# A nanobody against a Pseudomonas Imm50 immunity protein

A valine sits in a loop near the N-terminus of the target, an Imm50 family immunity protein from Pseudomonas, and side chains from all three binding loops (CDRs) of the starting nanobody meet it. Nearby strands offer a hydrophobic patch bordered by charged residues.

Target sequence: MEIWTENLVDATALKAIYGQDMPSLEGINLHGIDIQRDGPRVLLRFDLREFPKQPPKKWESSGFNRVQLRLLAVGVSELQINGLQSNCILDLSVTEEKGVIRLRADNGAVKIDIAAEHLIIDGVSAYCDE

Starting binder sequence: QVQLQESGGGLVQAGGSLRLSCAASGRTDIISVVAWFRQTPGKEREFVAAITWRYGYGLYADSVKGRLTISRGNAKNTVSLQMNVLKPDDTAVYYCAARRKGSKGNWDYWGQGTQVTVSS

Computed backbone of the complex, before any changes:
Amino acid sequence: MEIWTENLVDATALKAIYGQDMPSLEGINLHGIDIQRDGPRVLLRFDLREFPKQPPKKWESSGFNRVQLRLLAVGVSELQINGLQSNCILDLSVTEEKGVIRLRADNGAVKIDIAAEHLIIDGVSAYCDE
Amino acid sequence: QVQLQESGGGLVQAGGSLRLSCAASGRTDIISVVAWFRQTPGKEREFVAAITWRYGYGLYADSVKGRLTISRGNAKNTVSLQMNVLKPDDTAVYYCAARRKGSKGNWDYWGQGTQVTVSS
């Protein structure tokens, strides 16, 4: 079984927040996709299903209950996006073969398929959603 | 096989600047990512910054964002770490590391390190 965080250039930011209980990419809530020619690169911005058991002090004192991840694919060679939803819940898979990282999701209405050289945590933030 | 050589370390006053360089030689065609780590005695090595080899996209540890800049160096097959507004807490041995294409989570090649000392 492959742990998706093994494909990150650096996992330190996630480990600092989640410790040993690294979050899954099941049931993520996709908020946005940003496609840039420079790289090429694709940024996926989504809420993680799991909130950390021992959150940072600033998150705890602020009453935050959602974690948003900015996941960046760099060196993109393939990109397919079919369908869109305003409430887009996905199970995102990350695999690697021969140096190519592949991001896939298909919830029946939205299909995403990305091939890239690198996978990067561009940011991790928290917020409060009612 | 890849060889990495760090340079540019030294003693600097707090608030000052220093530029580190990492020169790669050998099989540089297999390099995927180059990173800088730092280590103080008695502590584990700490990730500082990384740059993707082909595209040049840089990423940073939160503790150094806004003060350090990683880039491709002026010389062929080099990576540069510009360090500004240095603090005594930045004192450490700085190591260059490289990850080869297809490697997961591991840093395959390491330099010998260069000492950075920031006096108050």

All structures here, and all verdicts on whether binding rises, falls or holds, come from computation rather than measurement. Residues are numbered sequentially along each chain, not by an antibody scheme, and every replacement is in the binder.

## The CDR periphery and target Glu117

Might p.Asp108Asn, at a CDR3 aspartate with no stable target contact, make this a weaker binder?

Not weaker, just equivalent in the prediction. Asparagine also stays clear of the target, so the charge here seems to matter little. The starting design remains the running best.

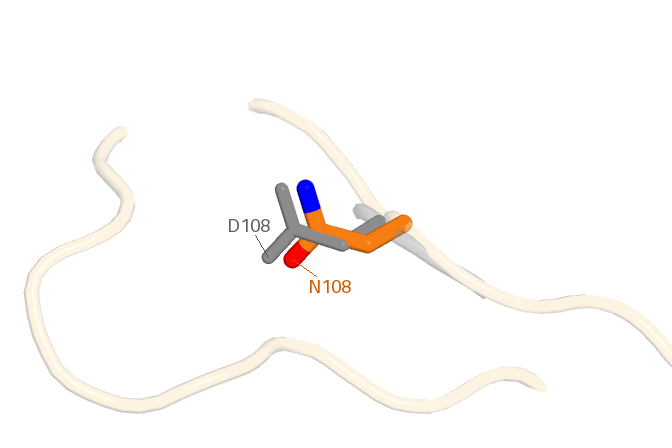
The p.Asp108Asn site, with the old side chain gray and the new one orange; target residues, blue in close-ups, are too distant to appear. Throughout, dashed lines are the polar contacts of just the one model drawn; the text counts only contacts that most of the models share.

Does p.Asp29Ser, at a CDR1 aspartate that has no lasting hold on the target, favour binding or disfavour it?

Neither, the modelling suggests, and it is not kept. Serine finds no partner either. Binder Tyr57 gains a contact with target Arg41, without evident benefit.

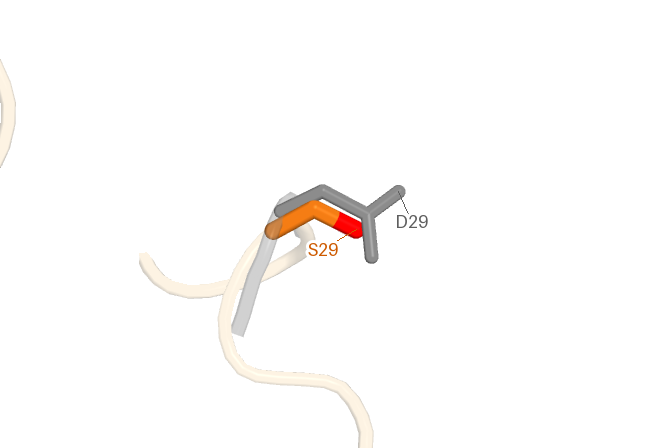
The p.Asp29Ser site, with no target residue near enough to draw.

Does p.Arg54Lys, at a CDR2 arginine salt-bridged to target Glu117, weaken or strengthen binding?

It strengthens predicted binding, and this design becomes the running best. Lysine keeps the positive charge but only grazes target Glu117, while binder Tyr55 loses its contact with target Gly39. These contacts do not explain the gain.

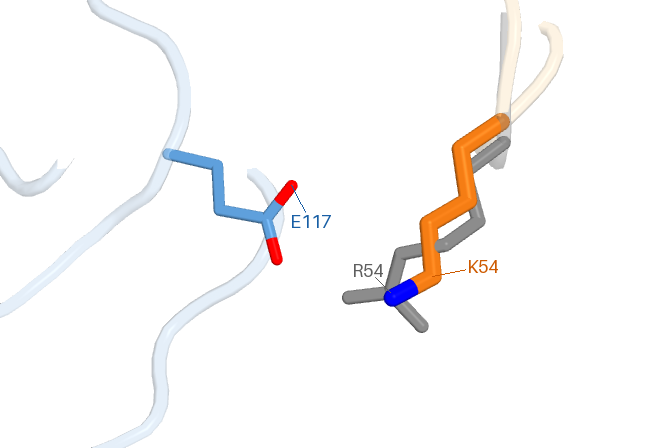
The p.Arg54Lys replacement beside target Glu117.

If p.Ile30Ser were made, at a CDR1 isoleucine with no settled target contact, would the binder be stronger or weaker?

Neither; computed binding is comparable to before, and isoleucine stays. Serine does not engage the target either, which probably explains why a small polar group can stand in for a hydrophobic one.

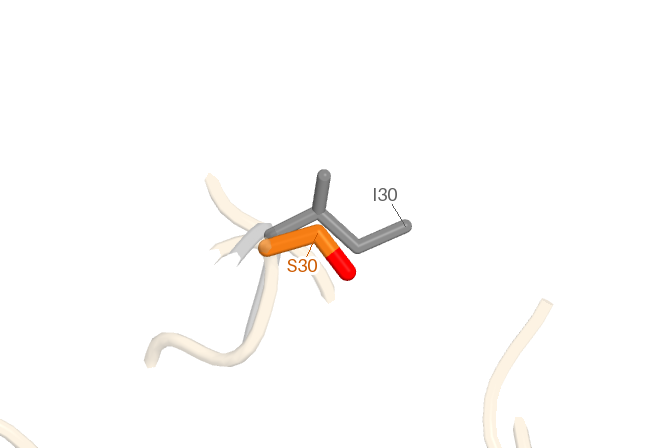
The p.Ile30Ser site, with no target residue within drawing range.

## The hydrophobic strands and the loop around target Val9

Would p.Tyr57Asn with p.Gly102Trp make a weaker binder? In CDR2, Tyr57 lies against target Leu72, Val74 and Ile120 and hydrogen-bonds to target Asp122; in CDR3, Gly102 just brushes target Glu96.

Yes, a weaker binder is predicted, and neither replacement is kept. Asn57 retains only target Val74. Trp102 rests against target Lys98 and Gly99 and hydrogen-bonds to that lysine's backbone, and binder Tyr55 regains target Gly39. Uncovering the hydrophobic patch may outweigh these additions, though the two effects are not separated.

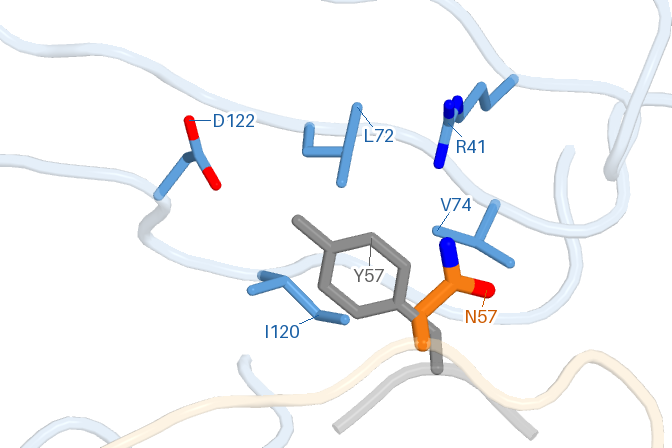
The p.Tyr57Asn replacement among target Arg41, Leu72, Val74, Ile120 and Asp122.

Does p.Tyr57Arg alone, replacing the same ring on the hydrophobic patch, favour binding or disfavour it?

It disfavours binding in the model, so tyrosine stays. Arginine still reaches target Leu72, Val74 and Ile120, but loses the hydrogen bond to target Asp122 and brings its positive charge against target Arg41. Repulsion and the loss of a rigid aromatic face are both plausible costs.

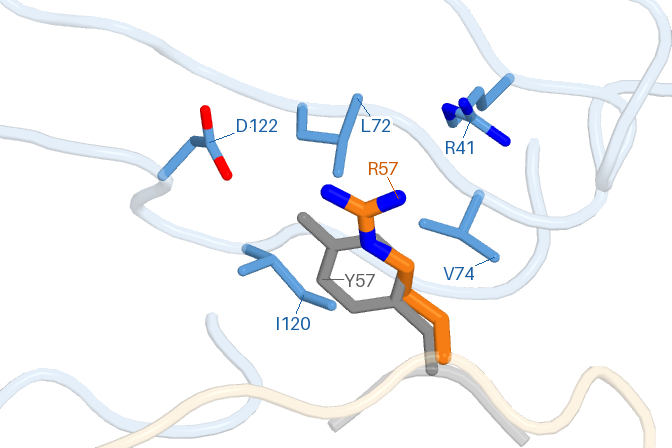
The p.Tyr57Arg replacement with target Arg41, Leu72, Val74, Ile120 and Asp122.

Do p.Ala50Lys and p.Lys104Arg together weaken or strengthen binding? Ala50 in CDR2 scarcely reaches target Val9, while Lys104 in CDR3 lies along target Glu96 and forms a salt bridge with it.

They weaken predicted binding greatly, and both are dropped. Yet Lys50 hydrogen-bonds to the backbone of target Val9 and pairs with target Asp10, while Arg104 forms salt bridges with target Glu2, Glu6 and Glu96 and a hydrogen bond with target Asn7. The binder's framework residue Phe47, however, loses target Asp10. Crowding at position 50, or the cost of stripping water from charged groups, could be responsible, but neither replacement can be singled out.

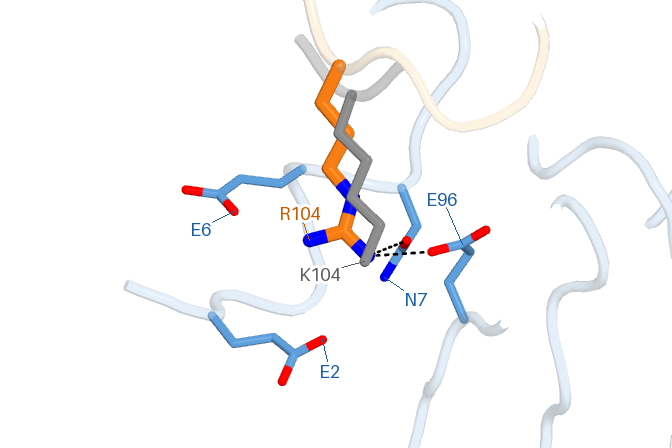
The p.Lys104Arg replacement facing target Glu2, Glu6, Asn7 and Glu96.

If p.Asp29Ser were made again, now alongside binder Lys54 and with the aspartate still unengaged, would you call the result stronger or weaker?

Neither; it is predicted to be comparable, and the running best stands. Serine again forms no lasting contact, consistent with a position outside the interface.

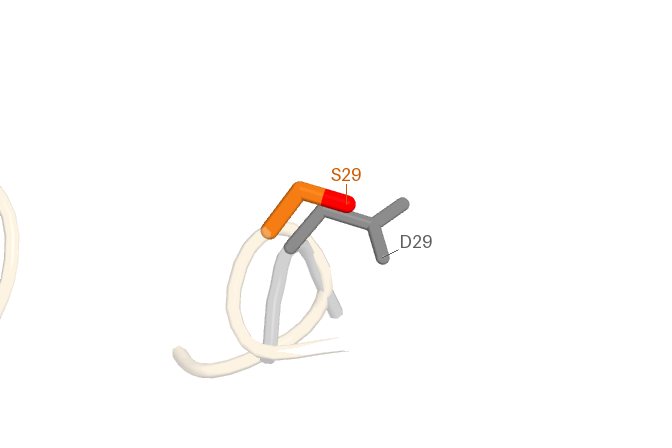
The p.Asp29Ser site, with no target residue close enough to show.

Could you tell me whether p.Lys54Thr with p.Tyr57Ser makes a weaker binder? The lysine only grazes target Glu117, whereas the tyrosine covers the hydrophobic patch and bonds to target Asp122.

Yes, weaker by computation, and the pair is set aside. Thr54 has no stable partner, and Ser57 touches only target Val74. Every replacement of binder Tyr57 has come with a loss, which points toward the missing ring, although threonine may contribute.

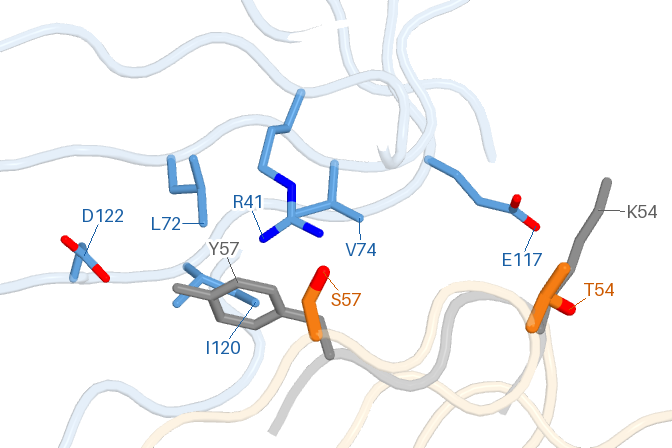
The p.Tyr57Ser and p.Lys54Thr replacements with target Arg41, Leu72, Val74, Glu117, Ile120 and Asp122.

Do p.Val33Leu and p.Thr52His favour binding or disfavour it, given that Val33 in CDR1 rests on target Val9 and Thr52 in CDR2 on target His118?

They strongly disfavour it in the prediction, and neither is carried forward. The binder can no longer be placed reliably on the target, so its new contacts are unknown. Both side chains grow, and one or both may overfill a close-fitting space.

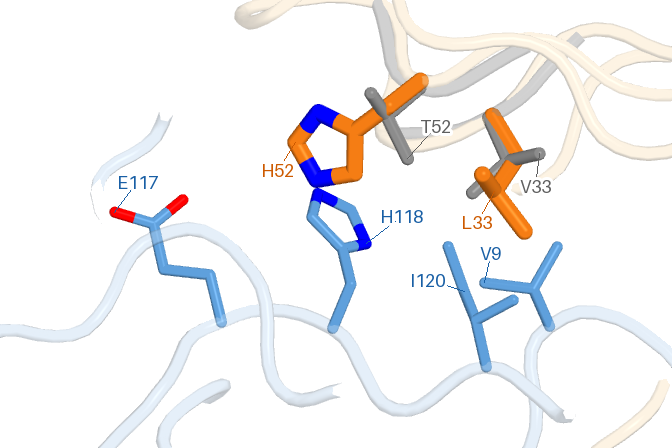
The p.Thr52His and p.Val33Leu replacements laid onto the earlier design's pose, with target Val9, Glu117, His118 and Ile120.

Do p.Leu59Gly and p.Arg99Asp weaken or strengthen binding? Leu59 in CDR2 contacts target Val9 and Ile120, and Arg99 in CDR3 hydrogen-bonds to that valine's backbone.

They weaken modelled binding severely and are discarded. Neither new residue holds on to the target. Binder Tyr57 also loses target Leu72, Ile120 and Asp122, bonding instead to target Arg41, while binder Tyr55 picks up target Gly39. The disturbance thus seems to spread across the interface. Lost hydrophobic contact, a looser backbone and a negative charge near an acidic surface are all possible causes.

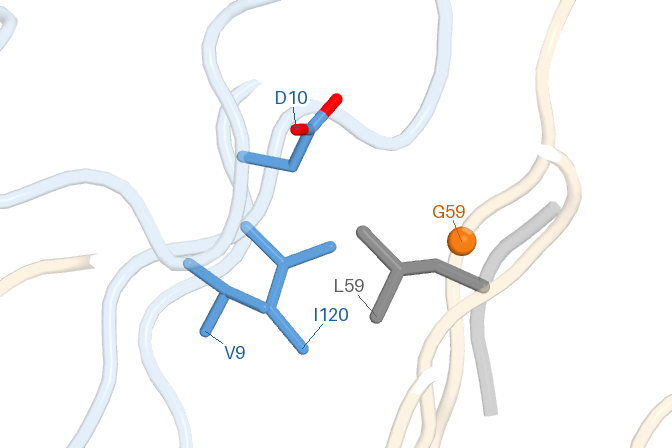
The p.Leu59Gly replacement near target Val9, Asp10 and Ile120.

If p.Ala50Leu were made, enlarging the alanine that scarcely reaches target Val9, would the binder be stronger or weaker?

Weaker, by prediction, so alanine stays. Leucine does settle against target Val9, but binder Leu59 loses that valine and binder Phe47 loses target Asp10. Phe47 suffers the same loss in the Lys50 design, suggesting that bulk here displaces neighbouring contacts.

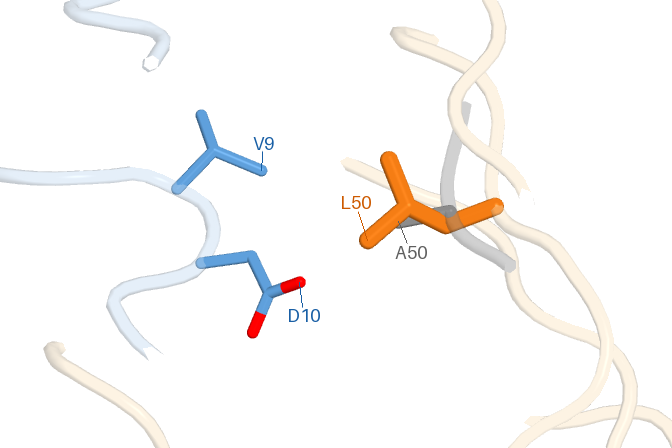
The p.Ala50Leu replacement beside target Val9 and Asp10.

Might p.Trp107Phe, at a CDR3 tryptophan in only glancing contact with target Val9, make this a weaker binder?

No, the two are computed to be about equivalent, and tryptophan is retained. The smaller ring has no steady contact with the target, so the original touch probably contributes little.

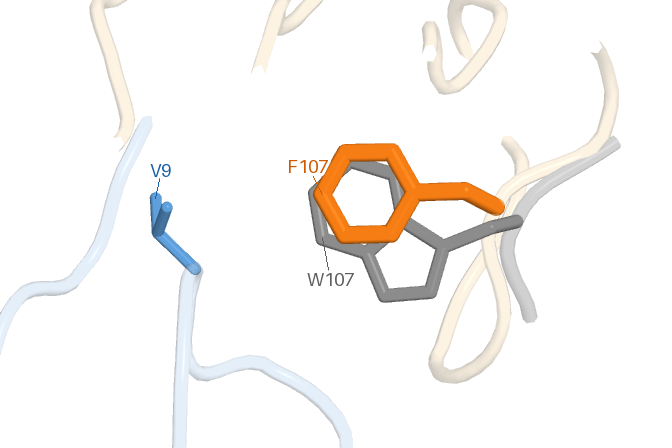
The p.Trp107Phe replacement near target Val9.

## CDR2 and its CDR3 neighbours

Does p.Gly56Glu, at a CDR2 glycine with no stable target contact, favour binding or disfavour it?

It favours predicted binding, and the design, carrying Lys54 and Glu56, becomes the running best. Glutamate has no stable target partner either, so the contacts offer no explanation. An effect on the loop's shape or flexibility is conceivable.

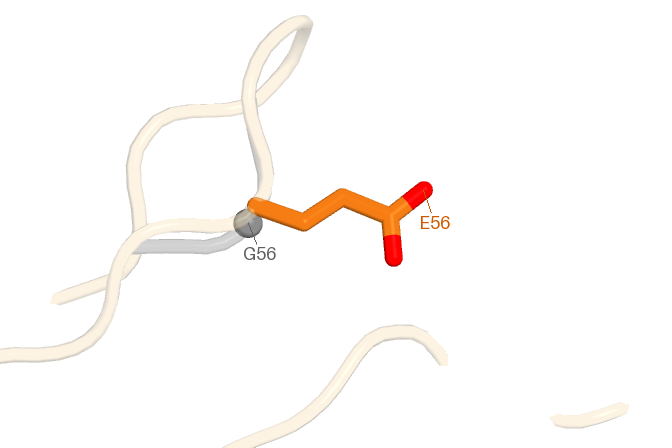
The p.Gly56Glu site, with no target residue near enough to appear.

Do p.Lys54Arg and p.Tyr55Gln together weaken or strengthen binding? In the running best, Lys54 grazes target Glu117, and its CDR2 neighbour Tyr55 lies against target Val74, Gly75, Glu117 and His118, hydrogen-bonding to the glutamate.

They strengthen it in the model, and both enter the running best. Arg54 restores the salt bridge to target Glu117. Gln55 fits against target Gly39, Val74 and Gly75 and hydrogen-bonds to target Glu117 and His118. Elsewhere, binder Lys104 gains contact with target Glu6 and loses a hydrogen bond to target Asn7. A slim amide that both donates and accepts hydrogen bonds may suit this spot. The credit belongs to the pair, however, especially as lysine does better than arginine when binder Tyr55 is present.

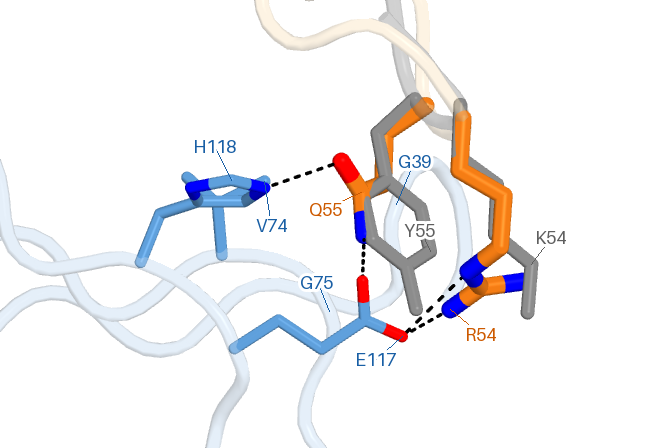
The p.Tyr55Gln and p.Lys54Arg replacements with target Gly39, Val74, Gly75, Glu117 and His118.

If p.Leu59Ala were made, trimming the leucine that touches target Val9 and Ile120, would you expect a stronger or weaker binder?

Neither; predicted binding is much as before, and leucine stays. Alanine keeps target Ile120 but no longer reaches target Val9. The full leucine side chain therefore seems dispensable here, although this does not show that glycine would be tolerated.

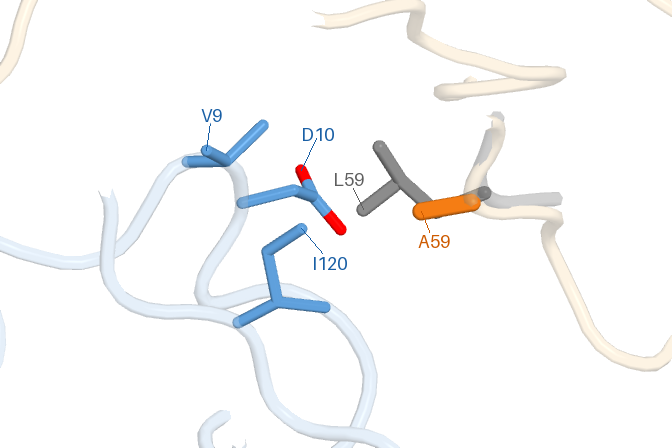
The p.Leu59Ala replacement near target Val9, Asp10 and Ile120.

Would p.Gln55Arg make a weaker binder, given that the glutamine rests on target Gly39, Val74 and Gly75 and bonds to target Glu117 and His118?

Yes, a far weaker one is predicted, and glutamine stays. Arginine keeps target Val74 and Gly75, hydrogen-bonds to the backbone of target Gly39 and forms a salt bridge with target Glu117, but loses target His118. Both tyrosine and glutamine can reach that histidine, so its loss may matter. The new charge might also compete with binder Arg54 for the same glutamate.

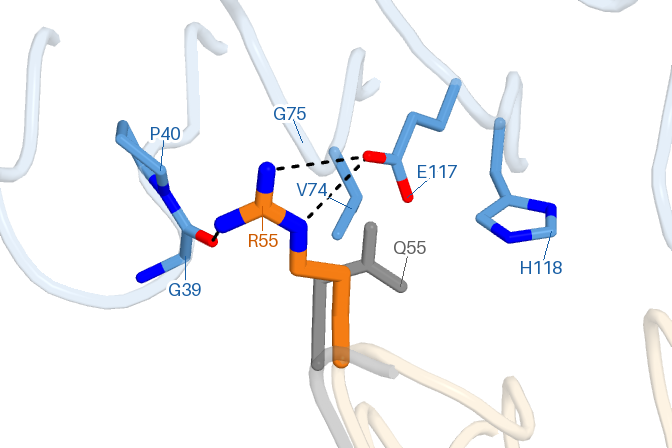
The p.Gln55Arg replacement among target Gly39, Pro40, Val74, Gly75, Glu117 and His118.

Does p.Arg99Tyr, at the CDR3 arginine now hydrogen-bonded to the backbone of target Leu8 and Val9, favour binding or disfavour it?

Neither, it seems from the computation, and arginine is retained. Tyrosine only skims target Val9 and His118, and binder Lys104 loses its contact with target Glu6. The backbone hydrogen bonds apparently bring little net benefit, perhaps because water can satisfy the same groups.

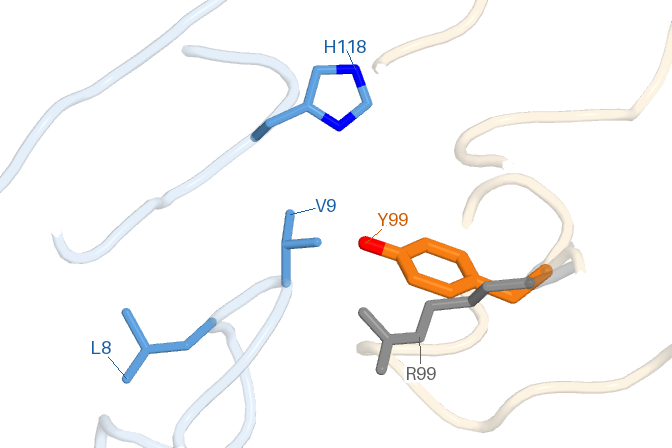
The p.Arg99Tyr replacement beside target Leu8, Val9 and His118.

## The whole interface

The best design overall carries p.Tyr55Gln and p.Gly56Glu, with position 54 back at its original arginine. It is predicted to bind far better than the starting nanobody, and its interface is modelled with confidence.

Final binder sequence: QVQLQESGGGLVQAGGSLRLSCAASGRTDIISVVAWFRQTPGKEREFVAAITWRQEYGLYADSVKGRLTISRGNAKNTVSLQMNVLKPDDTAVYYCAARRKGSKGNWDYWGQGTQVTVSS

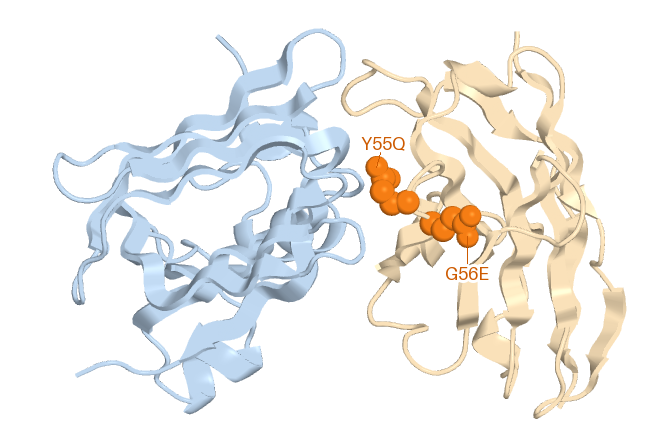
The whole final complex, with the target pale blue, the binder pale orange and the side chains that differ from the start as orange spheres.

What, then, does this target want from a binder?

The predictions favour an interface built largely on CDR2. They prefer tyrosine at binder position 57, covering target Leu72, Val74 and Ile120 next to target Arg41. They also favour a neutral, hydrogen-bonding glutamine at 55, in combination with arginine at 54, facing target Glu117 and His118. Glutamate at binder position 56 helps for reasons the contacts leave open.

Around target Val9 and Asp10, the models favour a small alanine at binder position 50, which appears to leave room for binder Phe47. Binder Val33 and Thr52 are best left compact, since enlarging them together fares very badly. Binder Lys104 supplies a positive partner for target Glu2 and Glu96. There is more latitude at binder positions 29, 30, 107 and 108, and alanine at 59 or tyrosine at 99 is tolerated singly.

The predictions argue against arginine at binder position 55 or 57, bulk at 50, and glycine at 59 combined with aspartate at 99. Designs with short polar residues at 57 also fare worse. Added salt bridges are no guarantee on this acidic surface: in these models, a design that gains them while giving up existing contacts can lose a great deal.